Client: The target is a DUF1064 domain-containing protein from Candidatus Scalindua sp., possibly just one domain of it, and the binder is a nanobody.

Target sequence: MSGARWTSKQLEAFEGKRPKVKAQWATIGGKKHYFRSQWEVDFAYYLEMLKQYKQIQEWEYEPKTFWFEQIKRGVRSYLPDFRVTEKDQSIIYYEVKGYMDARSKTKLKRMKKYYPDVKLQLVQASQIKEIRNKFSFLFK

Starting nanobody: QVQLQESGGGLVQAGGSLRLSCAVSGISMDTVVFYWYRQAPGKQRELVAIIIGEDFTHYADSAKGRFTISRDNTKNTVYLQMDNLKPEDTAVYYCNAYLGLINYWGQGTQVTVSS

Predicted structure:
Amino acid sequence: MSGARWTSKQLEAFEGKRPKVKAQWATIGGKKHYFRSQWEVDFAYYLEMLKQYKQIQEWEYEPKTFWFEQIKRGVRSYLPDFRVTEKDQSIIYYEVKGYMDARSKTKLKRMKKYYPDVKLQLVQASQIKEIRNKFSFLFK
Amino acid sequence: QVQLQESGGGLVQAGGSLRLSCAVSGISMDTVVFYWYRQAPGKQRELVAIIIGEDFTHYADSAKGRFTISRDNTKNTVYLQMDNLKPEDTAVYYCNAYLGLINYWGQGTQVTVSS
Repeated sequence: MSGARWTSKQLEAFEGKRPKVKAQWATIGGKKHYFRSQWEVDFAYYLEMLKQYKQIQEWEYEPKTFWFEQIKRGVRSYLPDFRVTEKDQSIIYYEVKGYMDARSKTKLKRMKKYYPDVKLQLVQASQIKEIRNKFSFLFK
Repeated sequence: QVQLQESGGGLVQAGGSLRLSCAVSGISMDTVVFYWYRQAPGKQRELVAIIIGEDFTHYADSAKGRFTISRDNTKNTVYLQMDNLKPEDTAVYYCNAYLGLINYWGQGTQVTVSS
């Protein structure tokens, strides 16, 4: 694979037919997941490309629920969309978000308050668009 | 803290060659996706080449067969070898690093190809 173009087999694995509906099943990196949006599917394709070219070690979809045990009412837990293990083994969580509603804002505030050592990053529509542009060969 | 600095641009006759260099500091080379982009006056910035890790390169149609992206991690440098240059290759060439959903850009180097 040294210096090689992305093979037809690798391209077929990423260019498989994707459902047009918002929430959808997709198989990416040989794992089948029920993604909740096209943006999550797009981000998963990007992460799998990074994994295959050893830019990250691993990614996981909806890997862990964080509980806010001090909270008695309202938003008591949070499930990030993705967990990424970087090549240096550090962990970052991603939330792929097209619309920021009040419950979502509360979840992020509580993550900062109760889990300050957890690295969590928002991925917005503009960043998904940038990924699609920069890696256009990945998205058809 | 992350810095990219391009060099190697200049004036060259059509059919000639140039090698652009991008000196990289403040990041580890082996986990970064590198690009060359170019922008001619009055035009949008456009992709020229991508290098991902050690194994993957991709080129815009206008660059295929004439341009080669490469990297030397021991020198912290990314290269663009440009051969058989044409007047339409005249542009400012930008090195770009993409890491952690962040773009890092150099300031660019001018390439001018005379007929």

Where does the nanobody sit?

Consultant: On a largely helical site, where the target's hydrophobic F43, Y46, M49, Y53, F135 and F137 lie alongside its polar Q55, K87, E130 and K134. All three CDR loops and framework residue Y37 make contact. Numbering runs sequentially along each chain, without an antibody scheme. Every structure and outcome here is computed, and none comes from an experiment.

Client: I'm tempted to drop D30Q from the panel. Would that mean missing a better binder?

Consultant: No, it is predicted to bind about the same, so the starting design remains our baseline. In CDR1, D30 forms a salt bridge with target K87 and a backbone hydrogen bond to target Q55. Neutral glutamine keeps only the backbone bond, which suggests the salt bridge is dispensable.

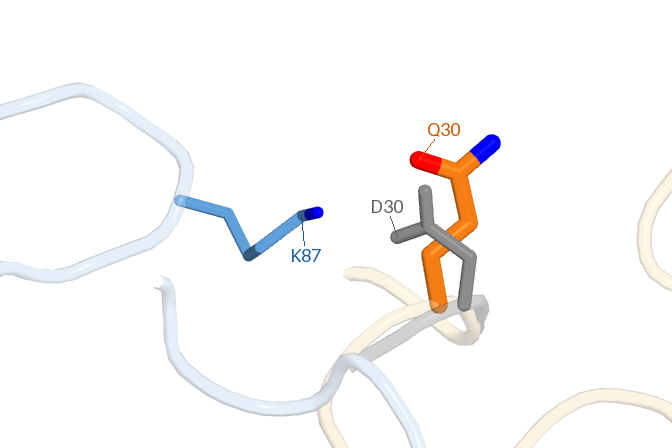
D30Q beside target K87, with the old side chain in gray, the new in orange and the target's residues in blue. Only one of the repeated predictions is pictured each time, with dashes for its possible hydrogen bonds; a bond that most other predictions lack is treated as absent in the text.

Client: Does Y35F/F56L/Y98G cost us anything in binding?

Consultant: Yes, predicted binding falls sharply. In the baseline, CDR1's Y35 lies against target K134 and hydrogen-bonds to its backbone, CDR2's F56 meets target Y53 and F137, and CDR3's Y98 contacts target Y46, K134 and F135. The variant cannot be placed reliably. Lost aromatic surface is a plausible cause, but the mutations can't be judged separately.

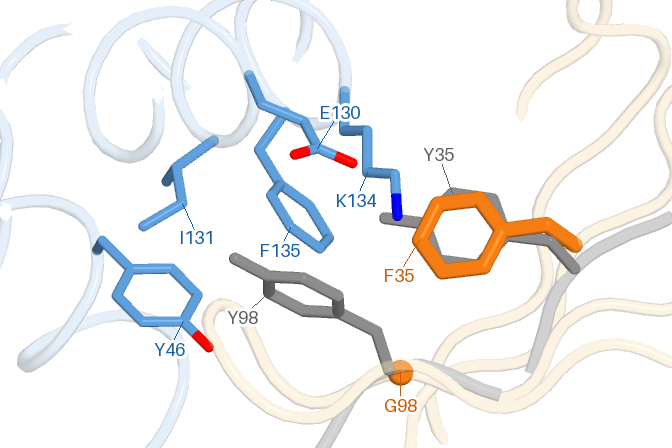
Y98G and Y35F with target Y46, K134 and F135.

Client: Does D55F make this a better binder?

Consultant: No, the prediction is essentially unchanged. Neither aspartate nor phenylalanine at this CDR2 position holds a lasting contact with the target, so the added ring seems to find nothing to bury against.

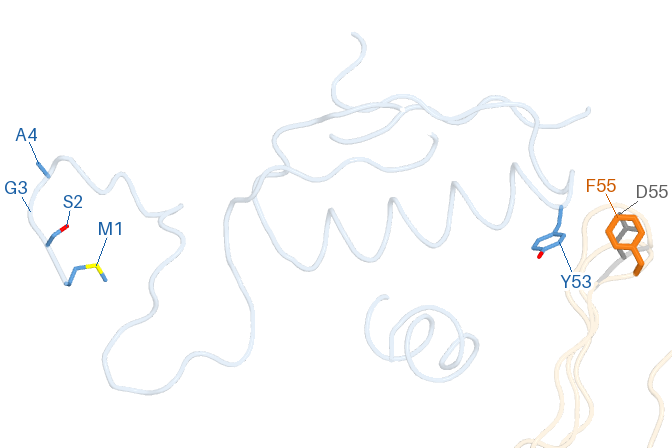
D55F with target Y53 and the target's N-terminal residues.

Client: Would I miss a better binder by dropping Y35W/Y98D?

Consultant: No, drop it; predicted binding declines steeply, and no dependable pose emerges. Both tyrosines normally press against target K134. Tryptophan may crowd that spot, while aspartate puts a charge where a ring meets target Y46 and F135. Either could be responsible.

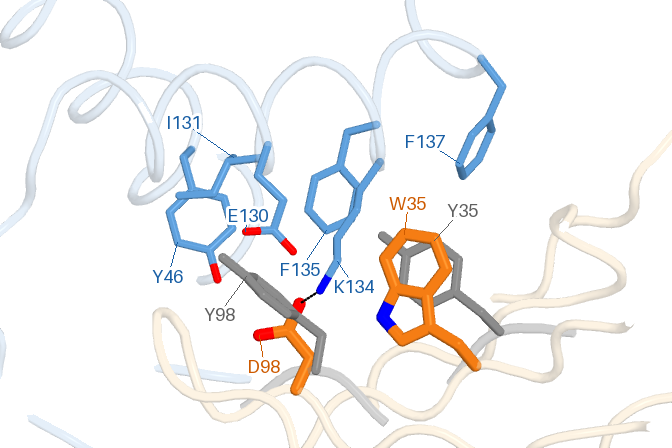
Y98D and Y35W with target Y46, K134, F135 and F137.

Client: Does G100T cost us any binding?

Consultant: Yes, it is predicted to bind less well. G100 in CDR3 only grazes target Q121, as does threonine, and the nanobody's Y98 even gains contact with target E130. The contacts don't explain the decline.

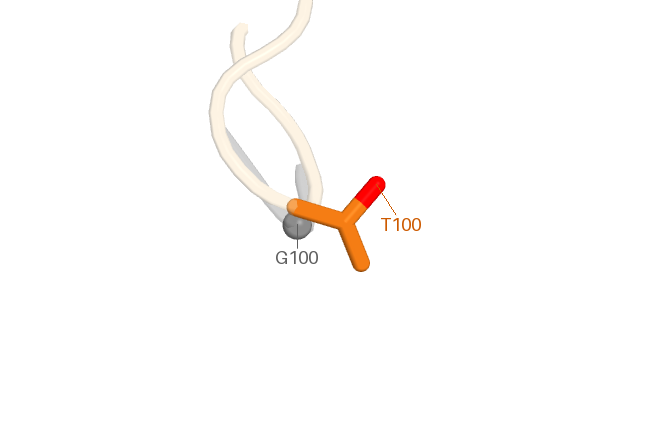
G100T, with no target residue near enough to be drawn.

Client: Is Y35V/I52S a better binder?

Consultant: No, a far worse one in the prediction, with no settled position on the target. Besides shortening Y35, it replaces CDR2's I52, which nestles among target M49, Y53, Q55 and F135. A small, polar serine probably suits that mostly hydrophobic patch poorly, though this pair doesn't isolate its effect.

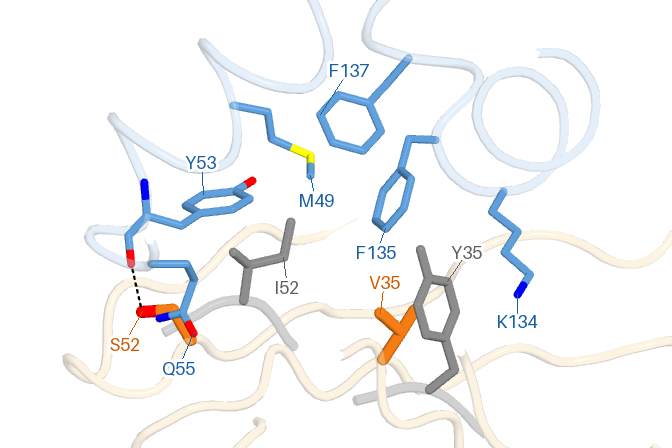
I52S and Y35V with target M49, Y53, Q55, K134 and F135.

Client: I'm tempted to leave out I52F/G53A/N96K. Would I be missing anything?

Consultant: No, leave it out; expected binding drops a long way, and its placement is uncertain. Phenylalanine may be too bulky for I52's niche, and alanine adds a methyl where the nanobody's G53 skims target Y53 and Q55. In CDR3, N96 hydrogen-bonds to target K134, so lysine there could bring like charges together. None of these explanations can be singled out.

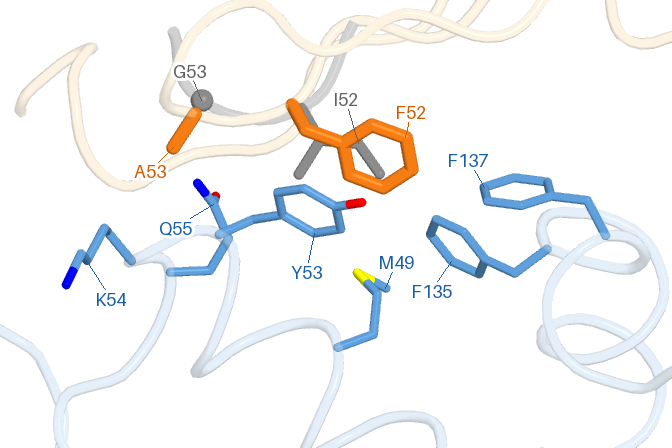
I52F and G53A with target M49, Y53, Q55 and F135.

Client: Is there a binding cost to Y35F/N103M?

Consultant: Yes, a large predicted one. F35 rests against target K134 and F135 but lacks the hydroxyl that bonds to K134's backbone. In CDR3, M103 touches target E130 and K134 without asparagine's hydrogen bonds to them. The nanobody's G100 gains a backbone bond to target Y46, but its D30 and V32 lose theirs to target Q55, and the salt bridge to target K87 goes. Packing alone seems a poor substitute for these polar links taken together.

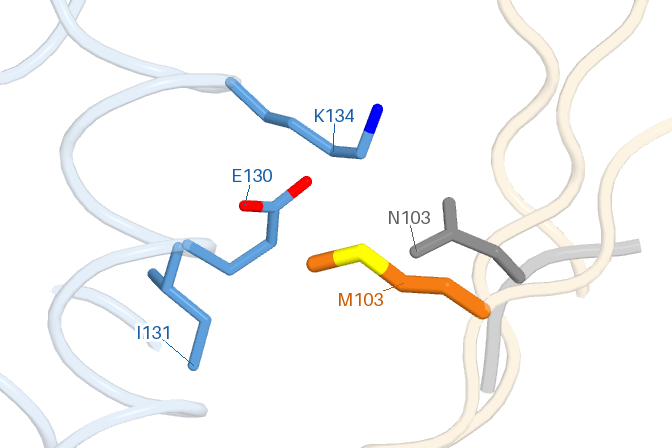
N103M with target E130, I131 and K134.

Client: Does Y35V/F56I/Y98P improve the binder?

Consultant: No, it is modelled as much worse. V35 still meets target K134, but I56 hardly reaches target Y53 and F137, and P98 only brushes target Q55, K134 and F135. The nanobody shifts, picking up other packing on target K134 and F137 while losing its CDR1 bonds to target Q55 and K87. The rings together may help hold it in place, and proline could also distort CDR3.

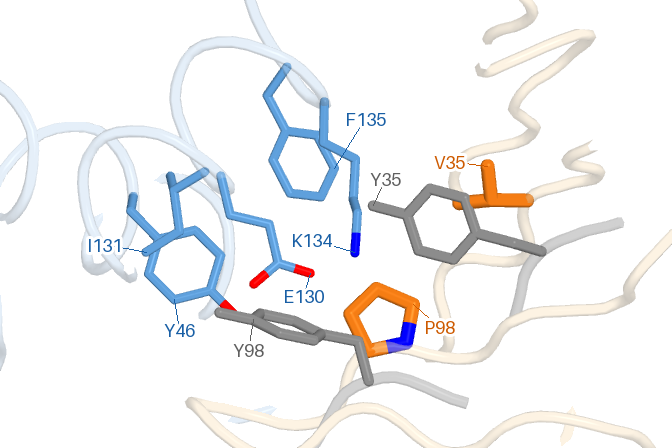
Y98P and Y35V with target Y46, K134 and F135.

Client: Would dropping D30Y/D55N/L101P mean missing a better binder?

Consultant: No, drop it; computed binding is far weaker. In CDR3, L101 fits among target F43, Y46, Y94, V123 and I131, whereas proline meets target W39 and A125 in a shifted pose. Y30 trades the salt bridge for packing around target K87, and N55 makes no stable contact. CDR1 gains hydrogen bonds, but N103 loses its bond to target E130. Vacating the leucine's pocket is a likely contributor.

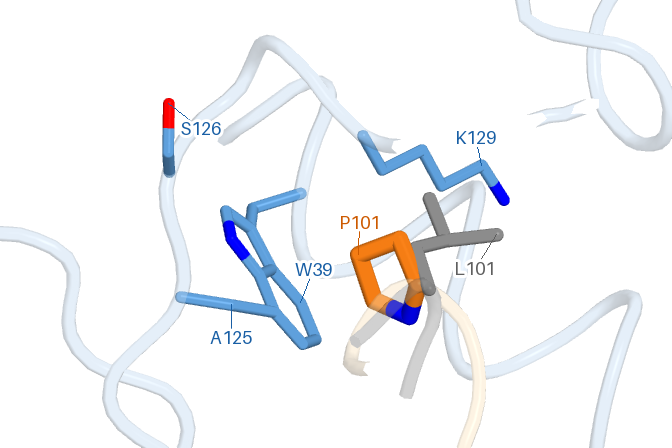
L101P with target W39, A125, S126 and K129, the old binder overlaid on the new pose.

Client: Does L101G on its own cost us anything?

Consultant: Yes, a great deal of predicted binding is lost, and there is no trustworthy pose. Here the effect belongs to one position. Glycine presumably leaves the hydrophobic pocket around target F43, Y46 and V123 empty, and may loosen the loop too.

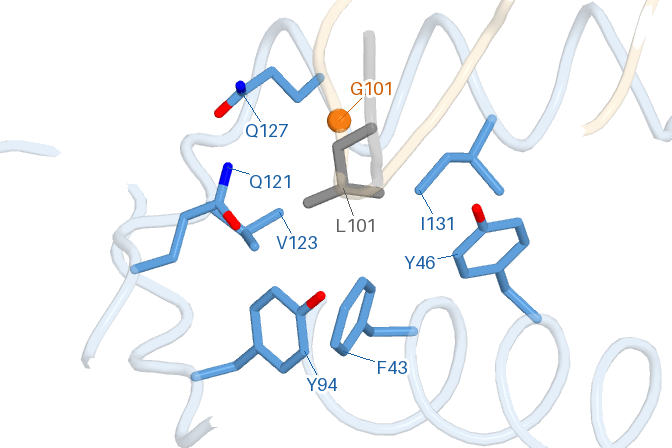
L101G with target F43, Y46, Y94, V123 and I131.

Client: Does I50D/D55H/G100Y make a better binder?

Consultant: No, a much worse one by prediction, without a convincing bound arrangement. CDR2's I50 leans on target F137, while D55 and G100 have little contact to lose. A charge against that ring is probably unfavorable, and tyrosine may fit poorly at 100, but their shares are unknown.

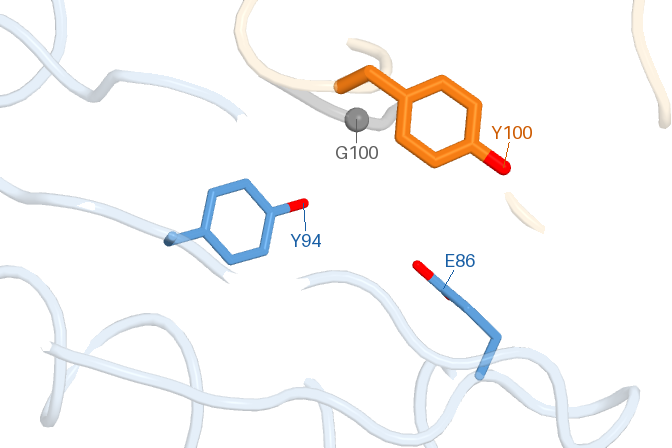
G100Y with target E86 and Y94.

Client: I'm tempted to drop G100R. Would that mean missing a better binder?

Consultant: Yes, keep it; it is predicted to bind better and becomes the baseline. Where glycine scarcely meets target Q121, arginine makes a backbone hydrogen bond with it, lies against target I92 and forms a salt bridge with target E86. The nanobody's L101 also gains contact with target Q127. Since threonine fares worse here, the benefit probably comes from arginine's reach and positive charge, beyond simply having a side chain.

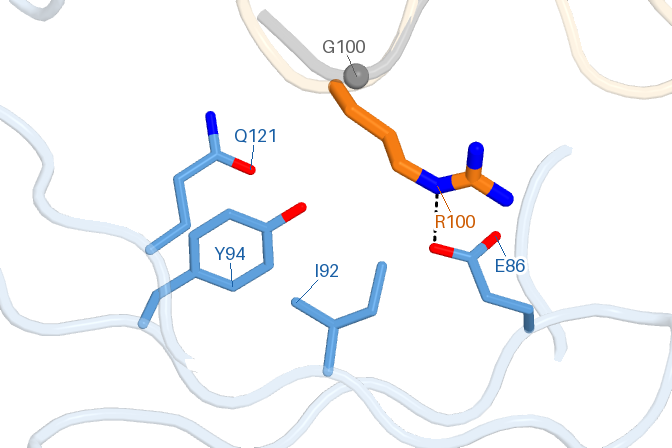
G100R with target E86, I92, Y94 and Q121.

Client: Does adding V32T/H58N cost us any binding?

Consultant: No, it gains predicted binding, and both mutations join G100R in the baseline. In CDR1, T32 keeps valine's backbone bond to target Q55 with a similarly shaped, more polar side chain. In CDR2, N58 touches target F137 more lightly than histidine does, while I50 gains contact with target F135. That repacking may help, but the contacts give no clear explanation or way to divide the credit.

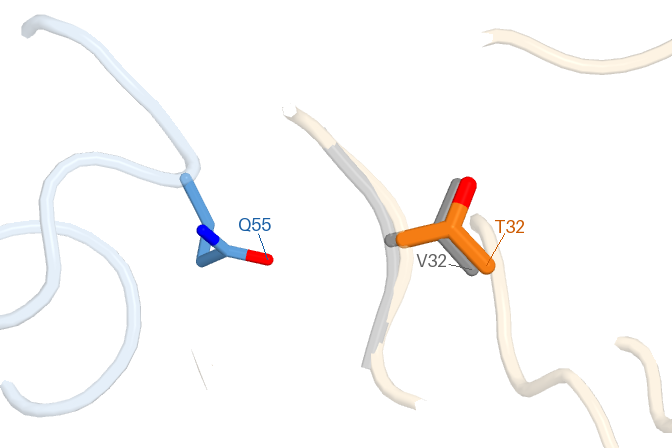
V32T beside target Q55.

Client: Does T31V/V33I/Y35V make this a better binder?

Consultant: Yes, in the prediction it does, and all three CDR1 mutations carry forward. V31 stays against target K87, and I33 offers target F135 a larger hydrophobic side chain. V35 gives up tyrosine's hydrogen bond and most of its contact with target K134, which framework L47 now meets, while L101 loses target I131. A snugger fit at 33 may contribute, though it isn't isolated. Y35 is evidently replaceable in this setting, so the earlier losses with Y35V may owe more to the accompanying mutations.

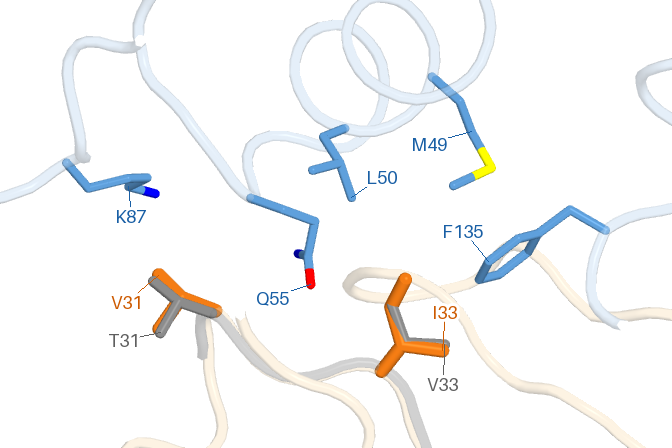
V33I and T31V with target M49, L50, K87 and F135.

Client: Would I miss a better binder by dropping V31T/V35Y/N58H?

Consultant: No, drop it; predicted binding declines. These reversions keep position 31 against target K87 and position 58 against target F137, and restore Y35's hydrogen bond and packing with target K134. L101 regains target I131, but L47 leaves target K134 and I50 moves from target F135 to F137. I33 is still present, so at least one of V31, V35 and N58 appears to be useful, and a recovered hydrogen bond is no guarantee of a gain.

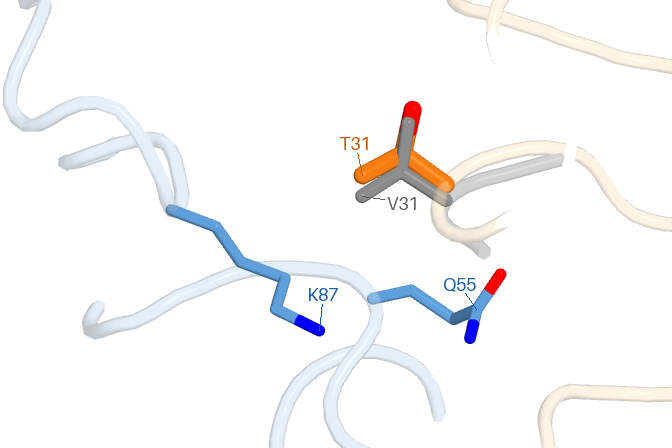
V31T with target Q55 and K87.

Client: Which design comes out best overall?

Consultant: The one carrying T31V/V32T/V33I/Y35V/H58N/G100R. It is predicted to bind far better than the start, with a confidently modelled interface.

Final nanobody: QVQLQESGGGLVQAGGSLRLSCAVSGISMDVTIFVWYRQAPGKQRELVAIIIGEDFTNYADSAKGRFTISRDNTKNTVYLQMDNLKPEDTAVYYCNAYLRLINYWGQGTQVTVSS

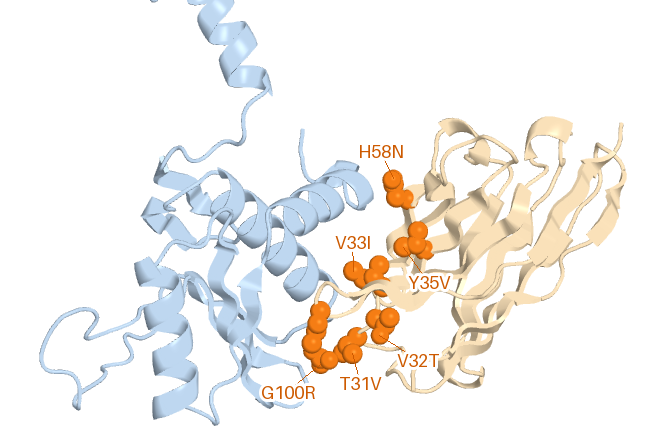
The whole final complex, with the target in pale blue, the nanobody in pale orange and side chains that differ from the start as orange spheres.

Client: So what does this target want from a binder?

Consultant: The clearest predicted preferences are in CDR3: a hydrophobic side chain like leucine at 101 for the pocket of target F43, Y46, Y94 and V123, and a long, positive arginine at 100 to reach target E86.

With less certainty, because the mutations come in groups, the predictions favor aromatic rings at 56 and 98 and aliphatic side chains at 33, 50 and 52, covering target Y46, M49, Y53, F135 and F137. They also favor keeping hydrogen-bonding N96 and N103, which join framework Y37 around target K134. V31, T32, V35 and N58 do well in combination, with backbone bonds linking positions 30 and 32 to target Q55. The nanobody's negative charges at 30 and 55 each look optional.

The predictions argue against glycine at 101 and threonine at 100, and against combinations that strip the rings from 56 and 98, put polar or charged residues on the hydrophobic patch, or replace the asparagines facing target K134.